Designing a minibinder for a Streptomyces STAS domain protein

How does a small helical binder cover exposed leucine, isoleucine and methionine side chains while also suiting the serines and charged arginines beside them? That is the problem posed by this site on a STAS domain-containing protein from an unclassified Streptomyces. All structures and outcomes here are computed predictions, untested by experiment.

Target sequence: MLELVERNGGVVTASLPVDVDFHTGPAIRSAGEALLTDDCRVLILDASSVECLDSSGITVILGFWRRLEATGGTLILATPDEHVQARLVMLGLDTVLSVTDSVTEARVMAHRAARADTPGARLHALPGTADTEAEAG

Starting binder: DDDDDEDDRDDSADADEEERFRALFIPLFQLIDIYFDDDDDDEIEKEIEESFQRMRSLVKKLPGNERVKYRWFFAKEAYLEFLKEERSS

A model of the two together, with the target as the first chain:
């Protein structure tokens, strides 16, 4: 089952089950919809346990991505093993999803994305945080 | 992962058809997800059907393309799941 690992502001980390497929897809979709509140800016999916990913699982993951993109957020798929990662590349999902080698890297990426994506953040944030973003690079 | 191998195949025609197939692939899954949110939307059903048929036509033009065959398998599985949901609605 999709399980909440951590919620830290607008960044939600959840773990994917071993099977992300036709049988589990509806439950994963429902659990993800509950996690994707208006406050969720980035969803990190820990894929380290995933062994099976079929078309139903792909539909669900791309559904999460679509919902996040609609509000300026993003989805990060963390720690897929080499077999799952090869599948993502063959399917072209790596061109729309952010994929990382670790949950730590995903959290770094998520923190950067959440900060950059906050509308009016500089007007609402403390003046001391108005530095040059690395986005200029 | 970088295959810069040259060969004598007609790369431009195959590349165009593969790109057209690729452009339809991810949107198909998104349309199906939208359908799962609102199964009464006849326009979405029509878009799914048209996209699937166009992908089928493109696959026939790309025999031996392993990436397209691999993606096509997943597209067919997604479409079958859509049909099962349509019937149970």
């Amino acid at each position: 089952m999709l399980e909440l690992v951590e919620r830290n502001g607008g960044v939600v980390t959840a773990s994917l089950p071993v099977d992300v497929d036709f049988h589990t897809g509806p439950a994963i979709r429902s659990a993800g919809e509950a996690l994707l509140t208006d406050d969720c800016r980035v969803l990190i999916l820990d894929a380290s346990s995933v062994e099976c990913l079929d078309s139903s699982g792909i539909t669900v993951i791309l559904g999460f991505w679509r919902r996040l993109e609609a509000t300026g957020g993003t989805l990060i798929l963390a720690t897929p093993d080499e077999h799952v990662q090869a599948r993502l590349v063959m399917l072209g999902l790596d061109t729309v999803l952010s994929v990382t080698d670790s949950v730590t890297e995903a959290r770094v990426m998520a923190h950067r994305a959440a900060r950059a994506d906050t509308p009016g953040a500089r007007l609402h944030a403390l003046p001391g945080t108005a530095d040059t973003e690395a986005e200029a690079g | 992962d970088d295959d810069d191998d040259e060969d004598d195949r007609d790369d431009s025609a195959d590349a165009d058809e593969e790109e057209r197939f690729r452009a339809l692939f991810i949107p198909l899954f998104q349309l199906i997800d939208i359908y799962f949110d609102d199964d009464d939307d006849d326009e979405i059903e029509k878009e799914i059907e048209e996209s699937f048929q166009r992908m089928r036509s493109l696959v026939k033009k790309l025999p031996g393309n392993e990436r397209v065959k691999y993606r096509w398998f997943f597209a067919k599985e997604a479409y079958l799941e859509f049909l099962k949901e349509e019937r149970s609605s």

Each trial edits the template, meaning the best design so far. Residues belong to the binder unless marked as the target's.

1. What does D33I+D37P+R71W do, when both aspartates form salt bridges with target arginines and R71 hydrogen-bonds to the backbone of target M90? Predicted affinity is far lower, and no reliable binding arrangement emerges. Lost polar contacts or a proline in helix 1 could be responsible.

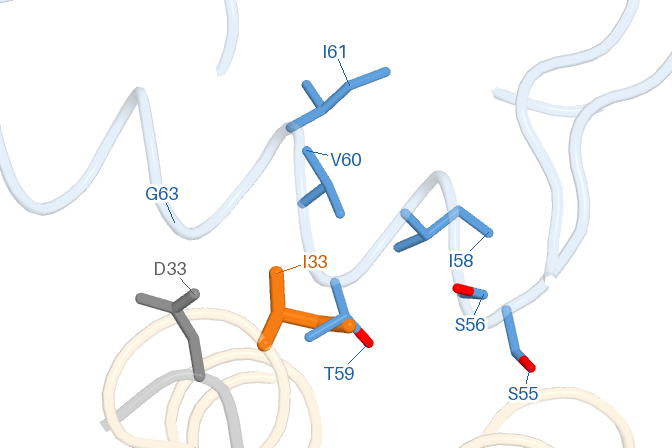
D33I overlaid on the template's pose near target T59 and G63, with the old side chain gray, the new one orange and target residues blue. Here and below, any dashes link polar atoms that lie close in one sampled model; the text follows the consensus of the predictions, so the two can differ.

2. How does Q30K+E66Q+F74R fare, given that Q30 touches target W65, E66 has no steady partner, and F74 lies against target I58, R87 and L91? It scores far below the template, and its placement is uncertain. Arginine probably suits neither the hydrophobic surface under F74 nor the positive charge of target R87.

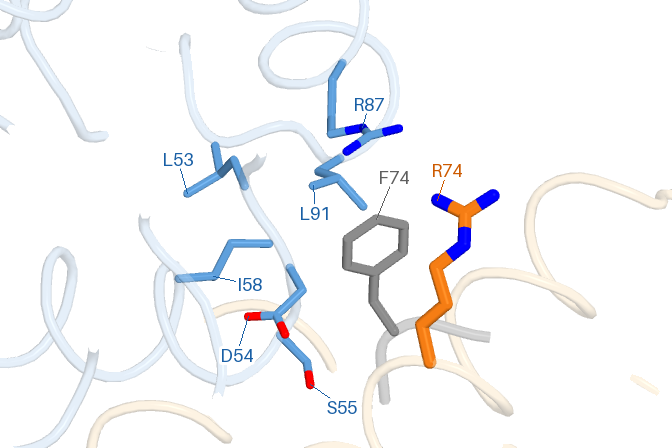
F74R overlaid on the template's pose near target I58, R87 and L91.

3. F25 and Y70 touch target L91, Y70 hydrogen-bonds to target R87, and K84 grazes target F22, so what follows from F25M+Y70R+K84R? The calculation strongly disfavors it and cannot settle on a complex. Removing two aromatic rings may leave target L91 poorly covered.

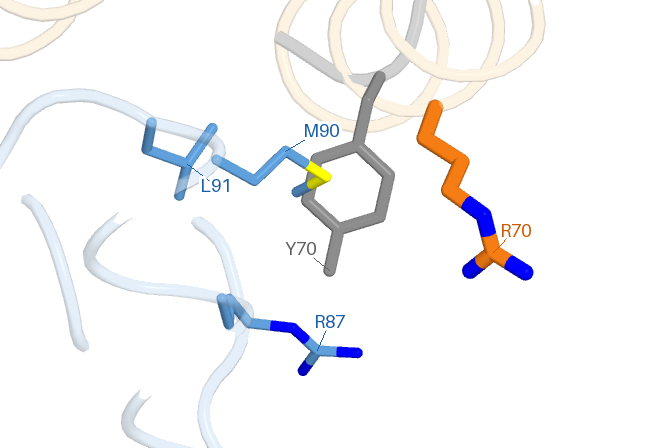
Y70R with target R87, M90 and L91.

4. What about I34F+F36D+E77H, where I34 meets target R66, F36 rests on target T59, and E77 brushes target S55? The variant is a much poorer predicted binder, with no dependable pose. Trading the F36 ring for a charge may cost packing, though that edit is not isolated.

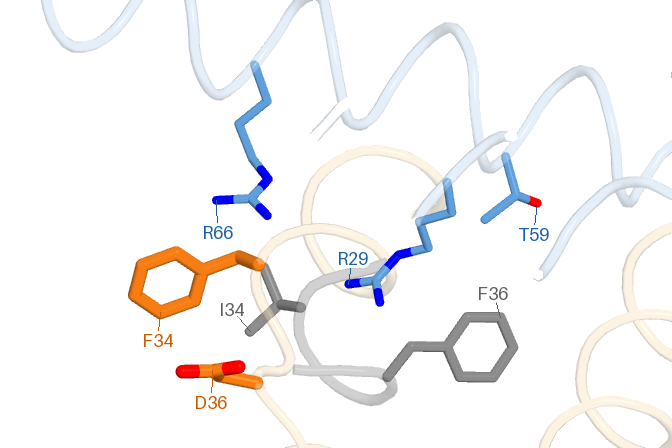
F36D+I34F overlaid on the template's pose near target R29, T59 and R66.

5. With I26 nestled against target L62, L93 and V96, and E81 hydrogen-bonded to target S56, what does I26R+E81D do? It is predicted to impair binding severely, leaving the docking unresolved. A charge among hydrophobic side chains is probably costly, and aspartate may not reach the serine.

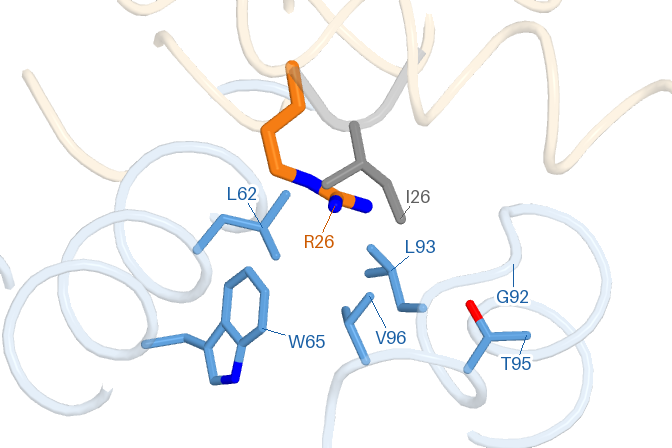
I26R overlaid on the template's pose near target L62, L93 and V96.

6. How is E66D+E81Q received, when E66 makes no steady contact and E81 touches target F22 and S56? Predicted affinity is much lower, with no trustworthy complex. Glutamine can still hydrogen-bond, so the charge at 81 may matter, but E66D could also contribute.

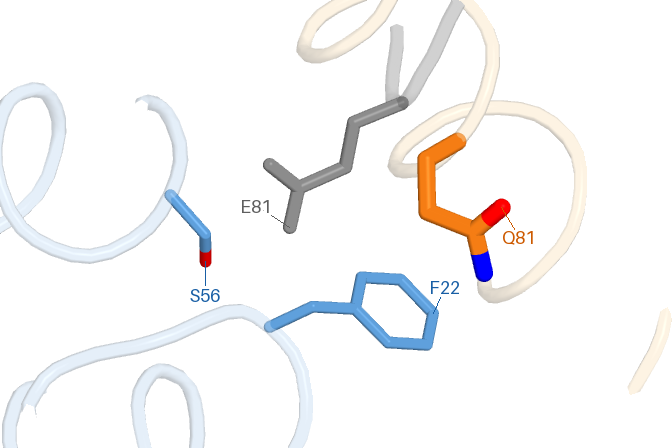
E81Q overlaid on the template's pose near target F22 and S56.

7. What comes of I34L+Y70I, given that I34 leans on target R66 and Y70 hydrogen-bonds to target R87? It scores far below the template. I70 still covers target M90 and L91 but loses the hydrogen bond, and L34 scarcely reaches target R66. New hydrogen bonds from E77 and the F74 backbone to target S55 apparently cannot compensate.

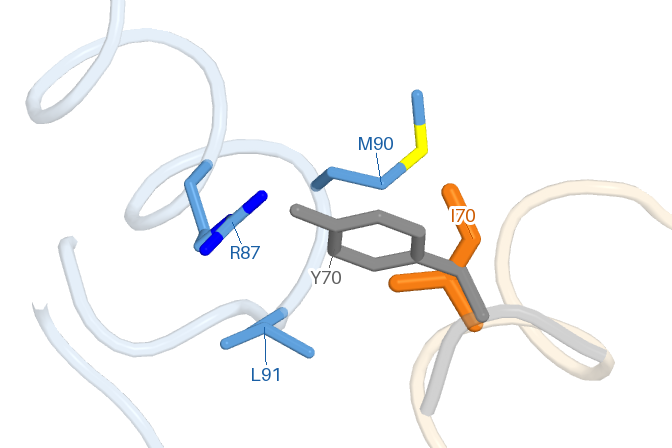
Y70I with target R87, M90 and L91.

8. F29 sits on target S55, I58, T59 and L62, R71 bonds to target M90, and E77 skims target S55, so how does F29N+R71L+E77T fare? It is heavily disfavored by the calculation and cannot be placed reliably. Asparagine is probably too small and polar here, and leucine cannot supply arginine's hydrogen bond.

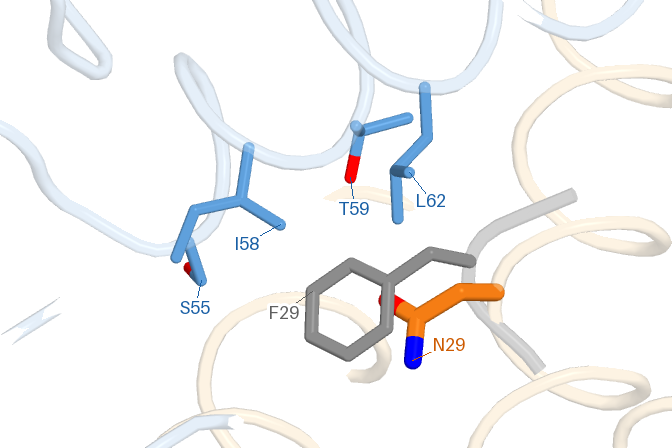
F29N overlaid on the template's pose near target S55, I58, T59 and L62.

9. What happens when F29H+F74P replaces two rings that both touch target S55 and I58? Predicted affinity is far lower, and the bound arrangement is unclear. Histidine is more polar than phenylalanine and proline may distort helix 3, so either could be responsible.

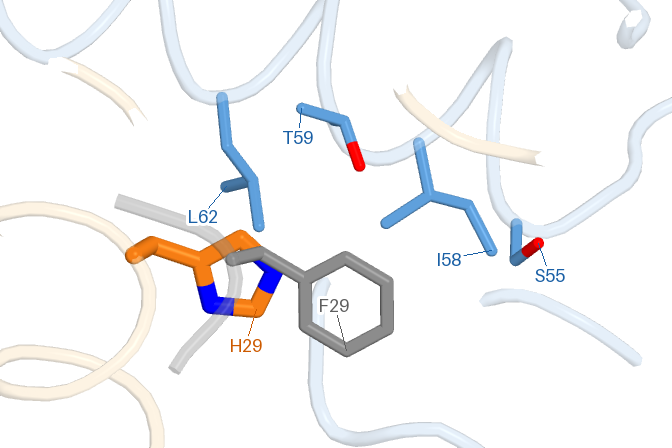
F29H overlaid on the template's pose near target S55, I58, T59 and L62.

10. What does D33S+R67H do, when D33 pairs with target R29 and R66 beside target G63, and binder R67 touches target M90? It is predicted to improve binding and becomes the template. Both new residues make only light contact. F36 gains packing against target R29, while D37 loses its salt bridges to target R29 and R67. A small neutral residue may fit better against the target helix, though the credit could belong to either edit.

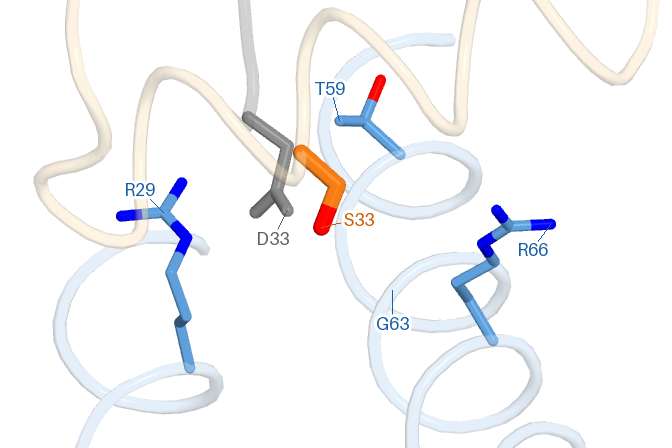
D33S with target R29, T59, G63 and R66.

11. With F36 now against target R29 and T59, and R54 making no steady contact, what follows from F36D+R54K? The result is a much poorer predicted binder. D36 forms a salt bridge with target R29 but leaves target T59, and E81 loses target S56. The ring's packing seems worth more than the charge pair.

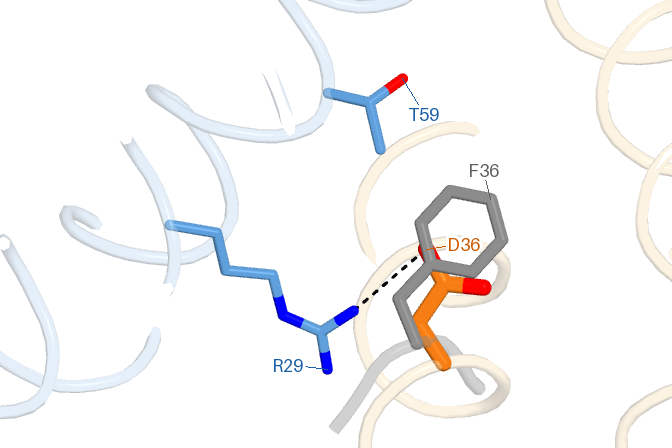
F36D with target R29 and T59.

12. Does L83E+S88A matter, at two helix 3 positions without steady target contacts? The variant scores about level with the template and is not kept. Neither new residue engages the target, which probably explains the tie.

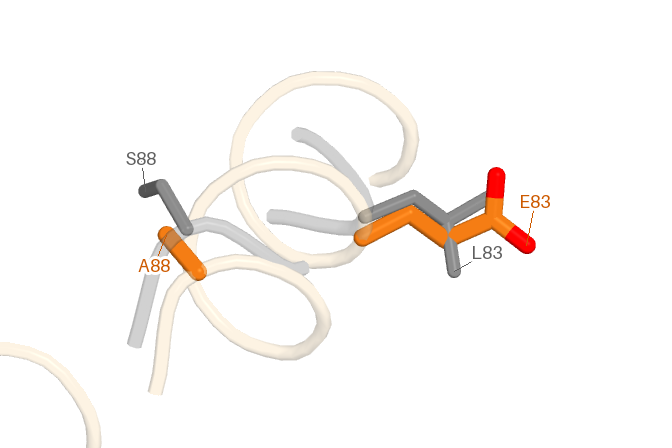
L83E+S88A, with no target residue close enough to draw.

13. How does E6A+Q30V+S88A fare, when only Q30 has a steady partner, target W65? Predicted affinity is higher, and this becomes the template. V30 lies against target R66, perhaps suiting the hydrocarbon part of that side chain, while neither alanine makes steady contact. Q30V is the likeliest cause, but an indirect effect of the loop edit E6A remains possible.

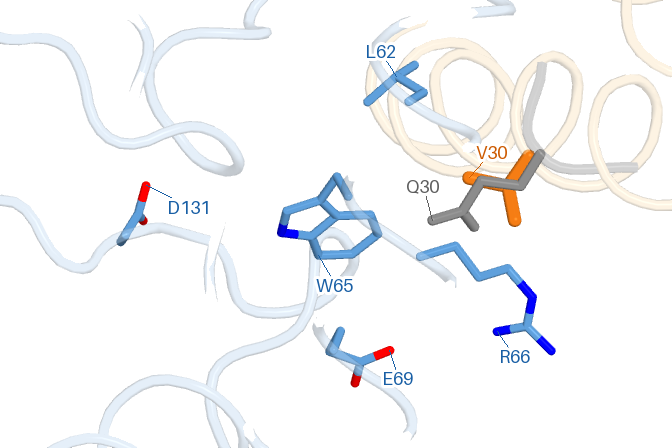
Q30V with target L62, W65 and R66.

14. What about A15R+I32L+F36D, where A15 has no steady partner and both I32 and F36 cover target T59? It is predicted to impair binding greatly. L32 only grazes that threonine, D36 touches just target R29, and E81 again loses target S56. Uncovering target T59 is a plausible cause.

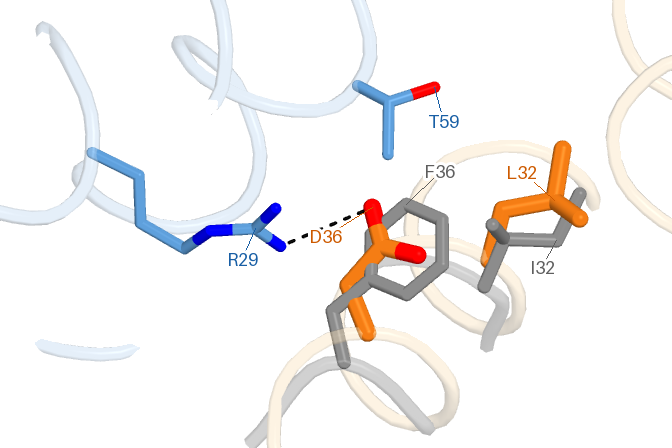
F36D+I32L with target R29 and T59.

15. S33 lightly touches target R29, T59 and G63, I34 meets target R66, and F36 covers target R29 and T59, so what does S33H+I34E+F36W do? It scores below the template. H33 hydrogen-bonds to target R29 and W36 adds target V60, but E34 hardly meets target R66, and I32 and E81 lose packing. The bulkier residues may shift the binder away from its other contacts.

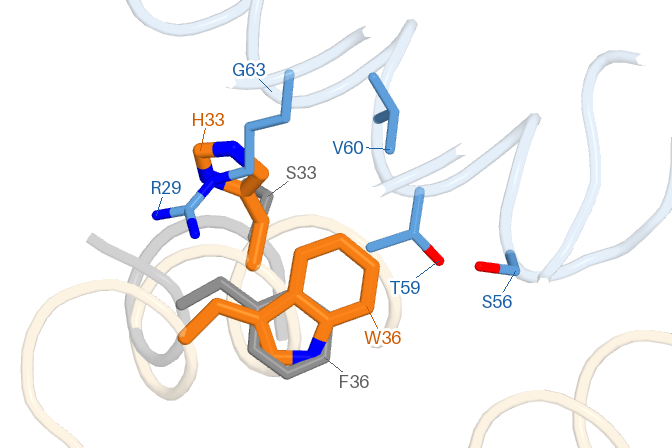
F36W+S33H with target R29, T59, V60 and G63.

16. What comes of F25Y+D37N+Y70F, when both rings touch target L91 and D37, in this template, pairs with target R29? The calculation strongly disfavors it. The rings keep their partners, but N37 cannot form the salt bridge. Losing that charge may be the cause, although the contacts do not reveal what the hydroxyl changes cost.

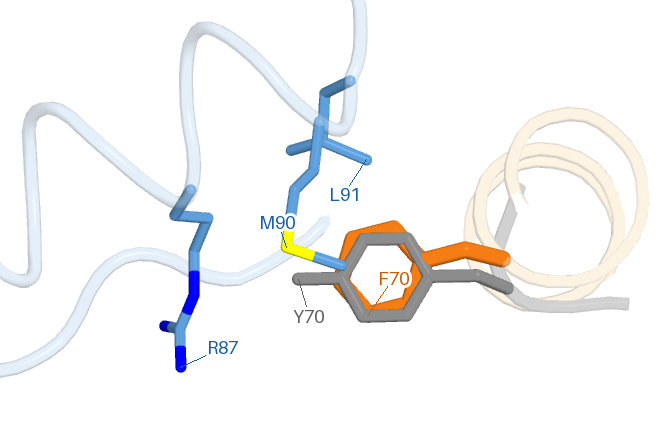
Y70F with target R87, M90 and L91.

17. How does I34Q+A78G fare, with I34 against target R66 and A78 brushing target S55 and T59? Predicted affinity is lower. Q34 keeps its partner and the G78 backbone hydrogen-bonds to target S55, but E81 slips off target F22. Glycine may loosen helix 3, or glutamine may pack less well than isoleucine.

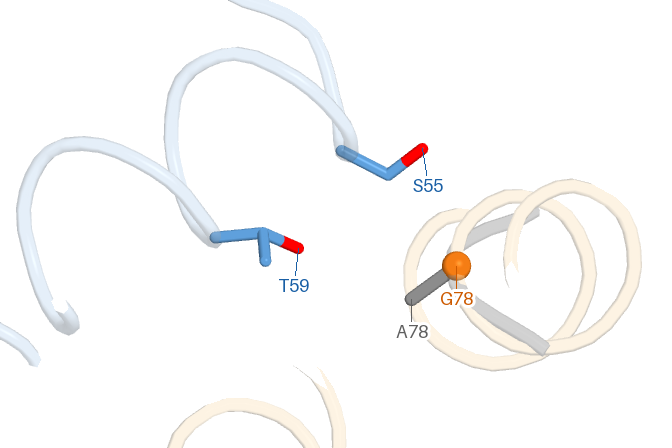
A78G with target S55 and T59.

The best design is that of trial 13, a better predicted binder than the start, carrying E6A+Q30V+D33S+R67H+S88A: DDDDDADDRDDSADADEEERFRALFIPLFVLISIYFDDDDDDEIEKEIEESFQRMRSLVKKLPGNEHVKYRWFFAKEAYLEFLKEERAS

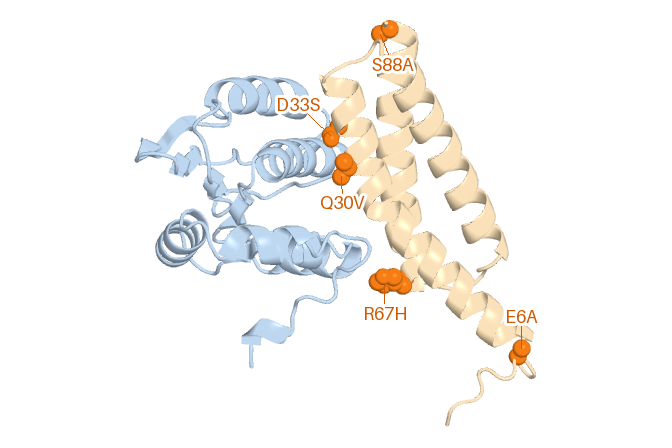
The final complex, with the target pale blue, the binder pale orange and side chains that differ from the start as orange spheres.

The predictions favor a hydrophobic center built from helices 1 and 3. I26 meets target L62, L93 and V96, the F29 and F74 rings flank target I58, and F25 and Y70 cover target L91. Alongside, I32 and aromatic F36 cover target T59, while branched, nonpolar V30 and I34 lie against target R66.

The favored polar contacts are selective: an acid at 37 for target R29, arginine at 71 for the backbone of target M90, and glutamate at 81 for target S56. Small, neutral S33, together with H67, is preferred even though it gives up salt bridges.

The calculations disfavor designs that put charged or polar residues in the hydrophobic center, aspartate at 36, or proline or glycine in the contacting helices, although each of these came with other edits. An added hydrogen bond or salt bridge need not raise predicted affinity when existing packing is lost.